A minibinder against Prefoldin subunit 4

A phenylalanine on one helix of Prefoldin subunit 4 marks this site, presenting an aromatic ring amid a mixture of nonpolar, polar and charged side chains.

Target sequence: MQLSKEDEASAGEENEVRREDQEKINRFSRLHQRELVLEELLKGKKKDKEDLEEVSTELELADEDELVPYKIGDTFINLPLSEAQSLLSTSTEEIDAEVSKLEDSMGDLKEELQKLKAALYARFGRSINLEA

Starting binder, 78 residues: SNSEEEDKAIYADFIESSLIIVNYVQKQLPEDKKLQAELNEFEPWLIKIKETGDLDDKKKGILREIGFKFFRKLFKLR

In silico complex, binder last:
Amino acid sequence: MQLSKEDEASAGEENEVRREDQEKINRFSRLHQRELVLEELLKGKKKDKEDLEEVSTELELADEDELVPYKIGDTFINLPLSEAQSLLSTSTEEIDAEVSKLEDSMGDLKEELQKLKAALYARFGRSINLEA
Amino acid sequence: SNSEEEDKAIYADFIESSLIIVNYVQKQLPEDKKLQAELNEFEPWLIKIKETGDLDDKKKGILREIGFKFFRKLFKLR
């Protein structure tokens, strides 16, 4: 791999990247990737939560003395309504806890990304903005 | 000394972060043929250095300059 003429000219015009700057660049890149992963995971968990809420609504319409098909893994089993509602309550509590934990992690991550962005912008803002 | 171990860790981390940048920019700007050609050249070079650990001062210089170029792309896309 050799530098292009454009890369060589750009390298001669910019602030020197210090060790501390390199550490922040690396951290920003890694946290950015983690943010993308967490966003997709959170989207999936919120969809799962919506699905549980839909099932809960459907169970409210069922007769007390009916067996209801309840999905466990890839299989349905027929359960008394009260047992299906108990399992659903447990699953809902678990998904709520997972969503809350992911939202807290996302908040912390976004805060650190914002701090890194501000520091890197203060250090390199001219070279980033002028090339837009 | 600890300074040499820290430097090695920082460059190993920089190789990983550069791969993250390459992959993200490749996905976000698929229509930019010139950029894609540059990324397609840079990515195998990074992978080879990661696998061999062969990173001299010349390669460190290239990594810093080209890595920072693509970091600016990531920074703007965000």

That phenylalanine is target F28, and the end of the binder's helix 3 lies against it. Binder helix 1 follows the target from R19 to L36, while helix 2 meets the target's N-terminus. All structures and binding changes described here come from computational prediction, not measurement. Each trial edits the best design so far, called the reference, and is compared with it.

Trial 1. L74F changes a helix 3 leucine that rests against target F28, S29 and H32. The modelled interface improves greatly, and the variant becomes the reference. F74 keeps the same partners, so the likely gain is a fuller fit, with a broad ring lying against the rings of F28 and H32. Among other shifts, binder S17 gains a hydrogen bond to target S29, and binder F71 loses touch with F28.

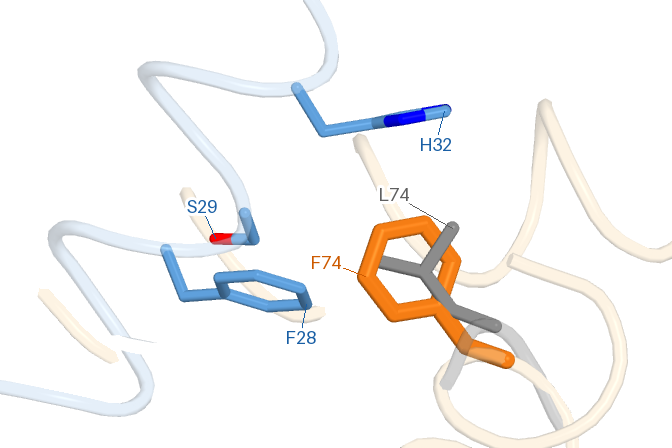
L74F beside target F28, S29 and H32, with the old side chain in gray, the new one in orange and target residues in blue. Each close-up shows one of several predicted models, with close polar atoms joined by dashes; some don't hold up in repeat predictions, and the text doesn't count them.

Trial 2. R64V replaces a helix 3 arginine that only grazes target E14 and V17. The edit is predicted to be severely damaging and is dropped. The binder can no longer be placed reliably on the target, which such faint contacts do not explain. One possibility is that valine, a β-branched residue with low helix propensity, unsettles helix 3.

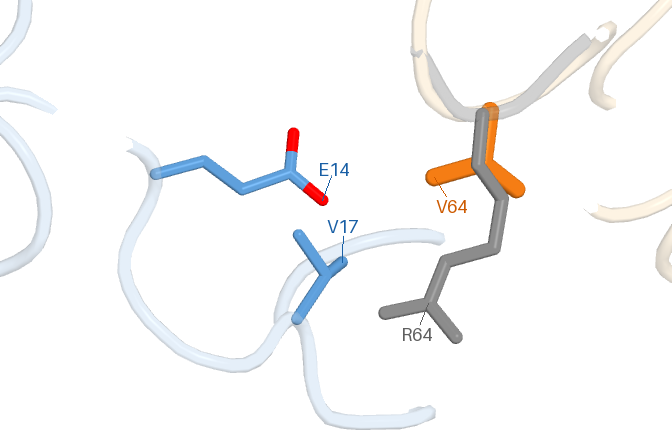
R64V laid onto the earlier design's pose, with target E14 and V17.

Trial 3. K69Y puts tyrosine in place of a helix 3 lysine that forms a salt bridge with target D7. The variant comes out far behind in the prediction, so K69 stays. No dependable bound arrangement emerges. Tyrosine is bulky and uncharged, and the result suggests that this acidic part of the target needs a flexible, positive partner.

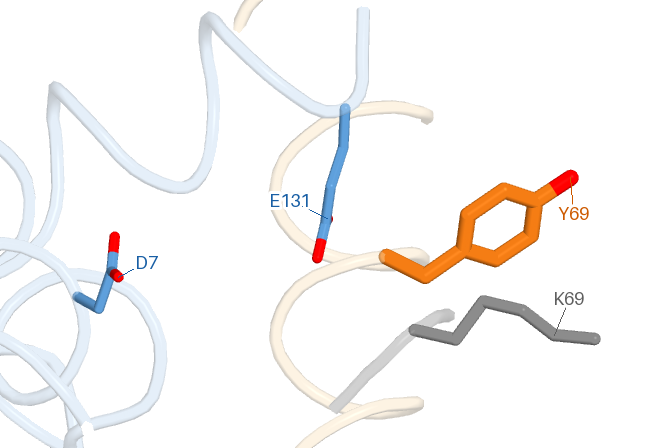
K69Y with target D7 and E131.

Trial 4. S17E alters a helix 1 serine that lies against target N26 and hydrogen-bonds to S29. This is predicted to impair binding greatly, and the reference stands. The resulting complex is too uncertain to read contacts from. Glutamate probably forces a longer, charged side chain into a spot where the helices approach closely.

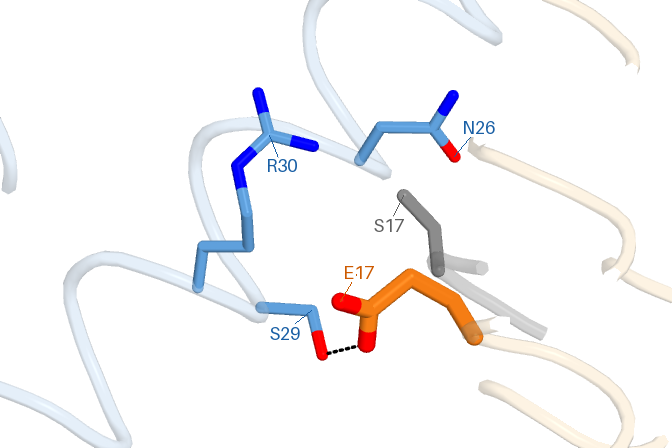
S17E with target N26, S29 and R30.

Trial 5. S17N gives the same serine, next to target N26 and S29, a neutral amide in place of its hydroxyl. The modelled interface deteriorates sharply, and S17 is retained. Again the binder finds no convincing placement. Since both an acid and a neutral amide fare badly, charge alone is an unlikely cause; small size or the exact reach of the hydroxyl fits both results.

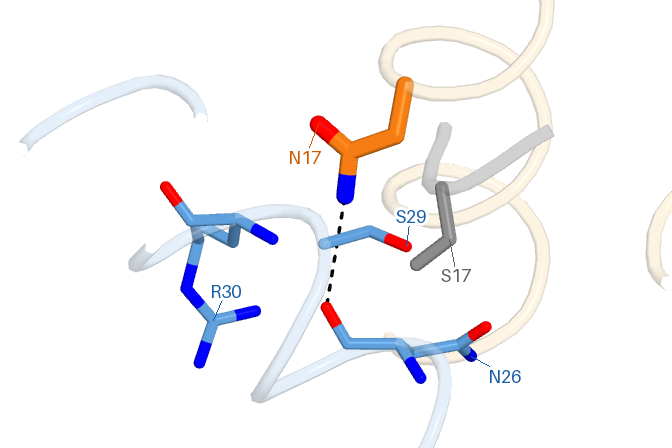
S17N with target N26, S29 and R30.

Trial 6. R72H exchanges a helix 3 arginine that lies along target S127, I128 and E131 and forms a salt bridge with E131. The edit is predicted to be deleterious and is not kept. H72 reaches only I128, and helix 1 also loses contacts with target N26, S29 and R30. The short, rigid ring seems unable to cover the surface that arginine spans.

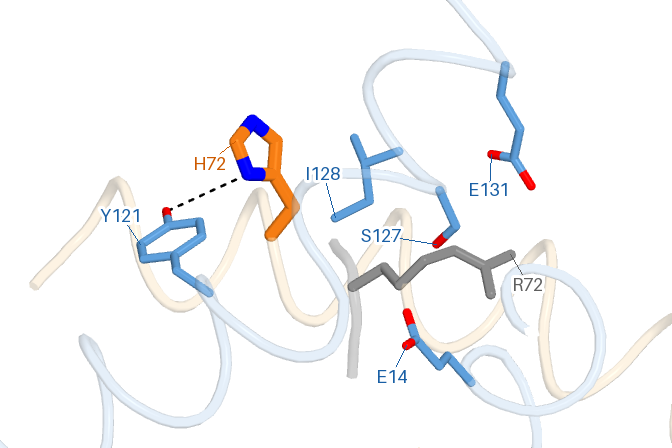
R72H among target E14, Y121, S127, I128 and E131.

Trial 7. E6D shortens a glutamate in binder helix 1 that pairs with the charge of target R19. The change is predicted to be neutral, and the reference keeps E6. D6 hardly reaches R19, while binder K73 picks up a hydrogen bond to the backbone of target A132. The salt bridge at this edge of the interface may simply contribute little.

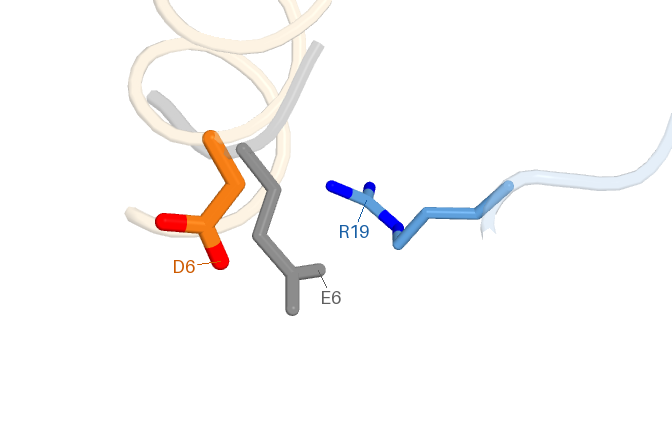
Binder E6D with target R19.

Trial 8. R72L substitutes leucine for the helix 3 arginine that contacts target S127 and I128 and pairs with E131. The variant comes out ahead in the prediction and becomes the reference. L72 still touches S127, I128 and E131, and binder K73 now lies against E131 too, although some contacts elsewhere lapse, including the salt bridge from binder K34 to target E6. Taken with R72H, this suggests that aliphatic coverage of the patch matters more than charge at position 72.

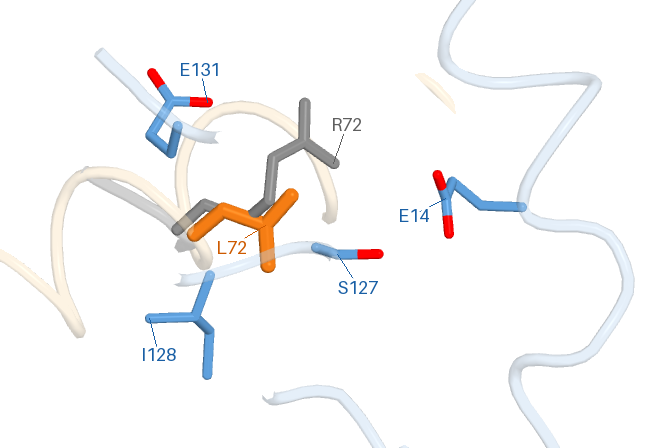
R72L among target E14, S127, I128 and E131.

Trial 9. F74N replaces the helix 3 ring that sits against target F28, S29 and H32. The edit is predicted to be strongly deleterious, so F74 remains. The variant has no trustworthy bound structure. A small polar amide presumably leaves this largely aromatic surface poorly covered, consistent with the predicted order of phenylalanine, then leucine, then asparagine.

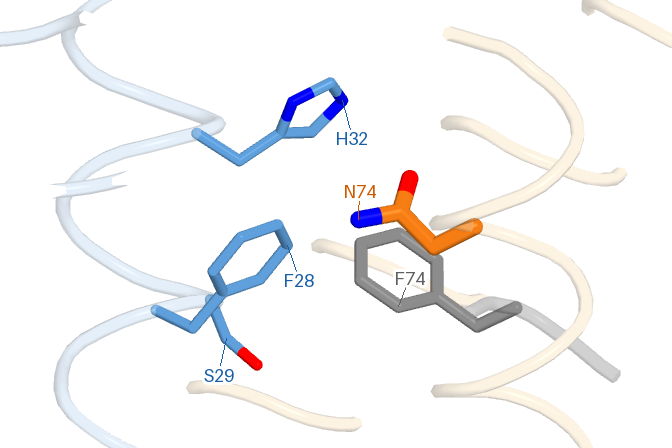
F74N with target F28, S29 and H32.

Trial 10. F14Y adds a hydroxyl to a helix 1 ring that leans on target Q22. The modelled interface neither improves nor deteriorates appreciably, and F14 stays. Y14 preserves the packing and adds a hydrogen bond to Q22. Such a bond may bring little net gain, because both groups can otherwise bond to water.

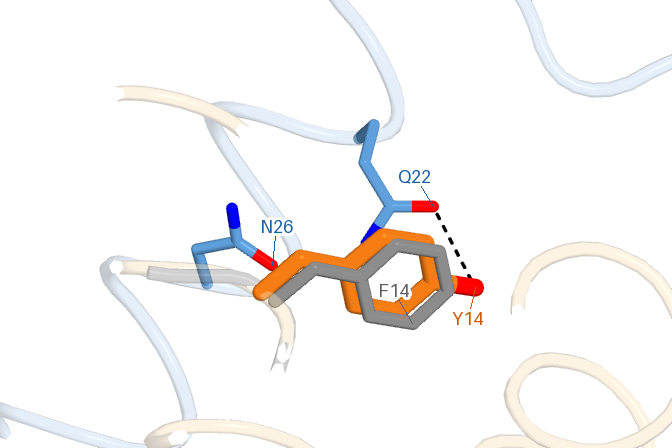
F14Y with target Q22 and N26.

Trial 11. E65N removes the charge from a helix 3 position that, in the reference, just brushes target E8. The edit is predicted to be tolerated, without benefit, and is not carried forward. N65 makes a hydrogen bond to target N15. Apparently neither this bond nor the removal of an acid near an acidic stretch of the target counts for much.

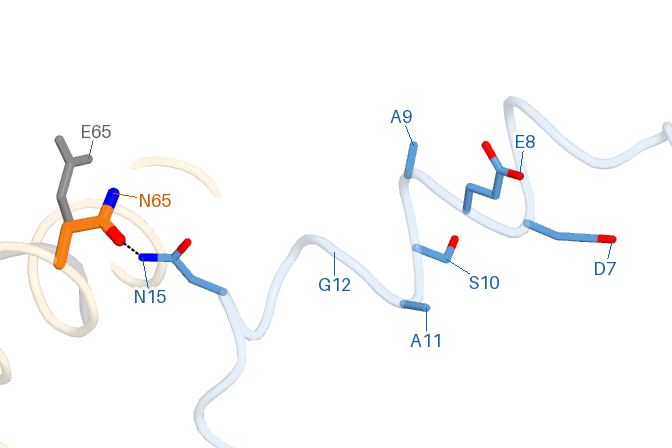
E65N beside target D7 through G12 and N15.

Trial 12. E41Y changes a helix 2 glutamate in marginal contact with target M1. The variant comes out level in the prediction, leaving the reference as it is. Y41 finds no consistent partner on the target. The target's chain end probably offers too little fixed surface here for a ring to settle on.

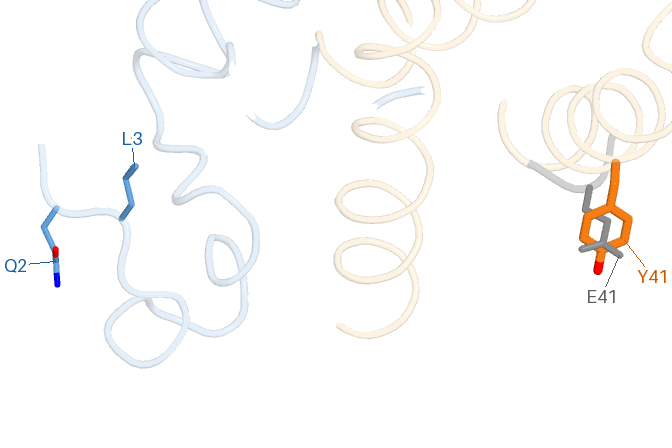
E41Y with target Q2 and L3.

Trial 13. I10F enlarges a helix 1 residue that rests on target R19. The edit is predicted to improve binding and joins the reference. F10 extends across R19, Q22 and E23, and binder E6 gains a backbone hydrogen bond with R19. These target residues have polar tips but hydrocarbon stems, which a flat ring likely covers better than isoleucine does.

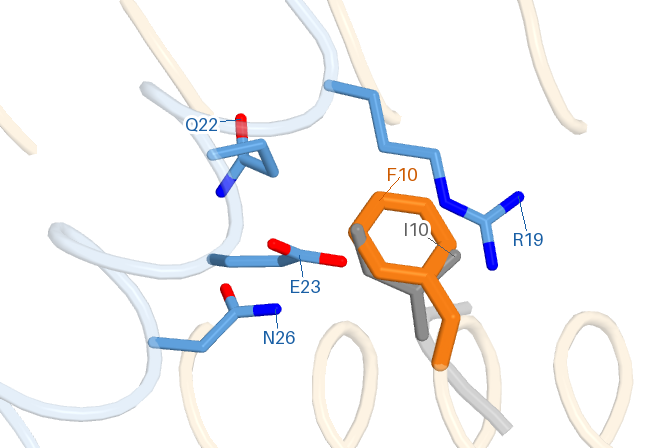
I10F with target R19, Q22, E23 and N26.

Trial 14. D13N neutralizes a helix 1 aspartate that touches target N26 and forms a salt bridge with R30. The effect is predicted to be neutral, and D13 is retained. N13 holds on to R30 through a hydrogen bond, which suggests that a polar partner is enough here even without a full charge.

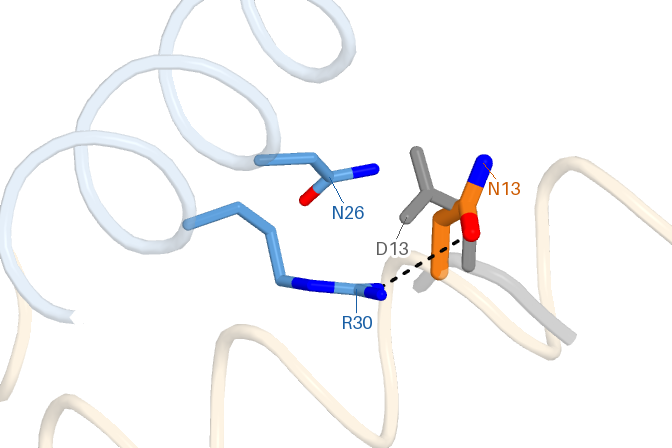
D13N with target N26 and R30.

Trial 15. R78V edits the binder's C-terminal residue, in the loop after helix 3. The arginine contacts target F28 and H32, hydrogen-bonds to H32 and pairs with E35, while also sitting near the positive K117. The edit is predicted to be advantageous and is carried forward. V78 stays against F28 and H32 and makes a backbone hydrogen bond with K117. Relief of charge repulsion, together with compact nonpolar packing, plausibly outweighs the lost polar bonds.

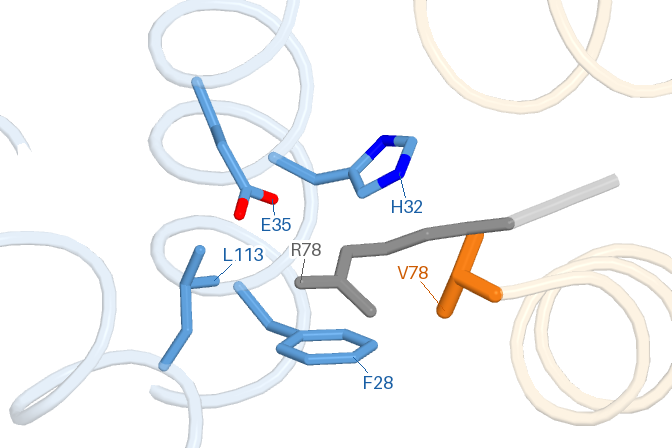
R78V with target F28, H32, E35 and L113.

Trial 16. K73Y replaces a helix 3 lysine that forms a salt bridge with target E131 and a hydrogen bond to the backbone of A132. Predicted binding is essentially unchanged, and K73 stays. Y73 has no persistent contact with the target. The lysine's bonds to the target's terminal loop therefore seem dispensable, perhaps because they are exposed to solvent.

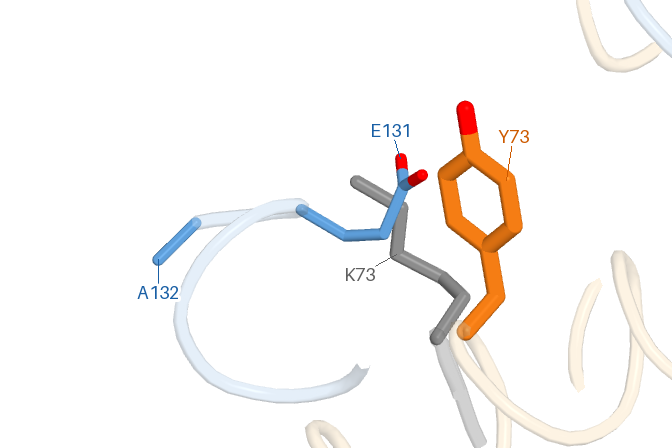
K73Y with target E131 and A132.

Trial 17. F14H puts a smaller, polar ring at the helix 1 position that lies against target Q22. The variant comes out about even in the prediction and is not adopted. Like tyrosine, H14 both touches Q22 and hydrogen-bonds to it. Each ring tried seems to supply adequate packing, with no clear reward for the added bond.

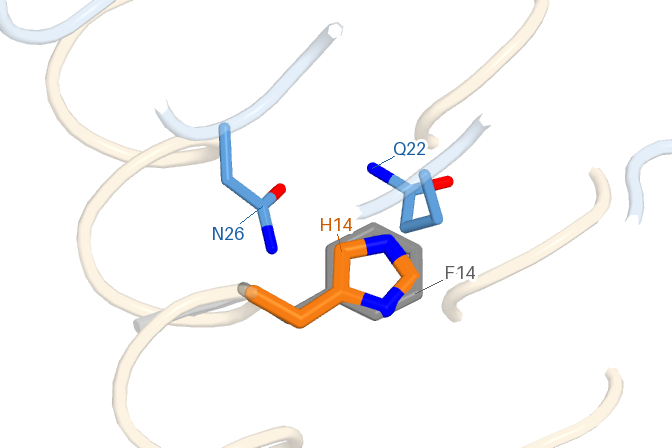
F14H with target Q22 and N26.

The best design overall is I10F/R72L/L74F/R78V. It comes out far ahead of the start in the prediction, and its interface is modelled with confidence.

Final sequence: SNSEEEDKAFYADFIESSLIIVNYVQKQLPEDKKLQAELNEFEPWLIKIKETGDLDDKKKGILREIGFKFFLKFFKLV

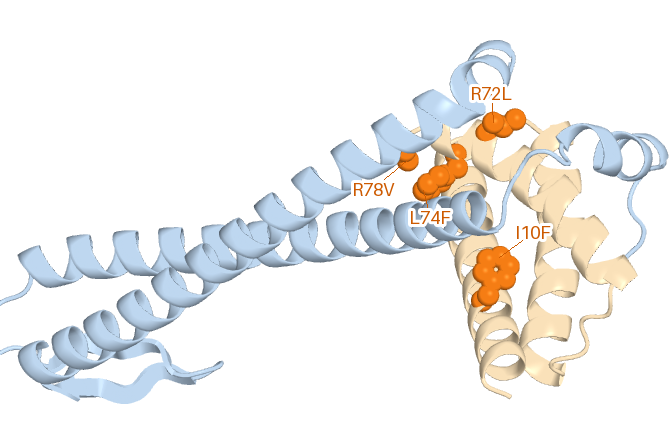
The whole final complex, with the target in pale blue, the binder in pale orange and the side chains that differ from the start as orange spheres.

The predictions favor a binder that covers the target's F28 and I128 region with nonpolar side chains. That means an aromatic ring at binder position 74 against target F28, S29 and H32, leucine at 72 along target S127, I128 and E131, and a compact, uncharged residue at 78 near target K117. Binder F68, F71 and F75 complete this face in the model, although no trial tests them. On helix 1, the predictions prefer phenylalanine to isoleucine at position 10.

Among the binder's polar residues, they favor keeping the small S17 against target N26 and S29, the positive K69 opposite target D7, and R64, whose role the contacts leave unexplained. Binder positions 6, 13, 14, 41, 65 and 73 accept the substitutions tried, so an added hydrogen bond or a lost salt bridge is by itself a poor guide to the outcome. The changes to avoid, on these predictions, are a larger residue at 17, valine at 64, tyrosine at 69, histidine at 72 and a small polar residue at 74.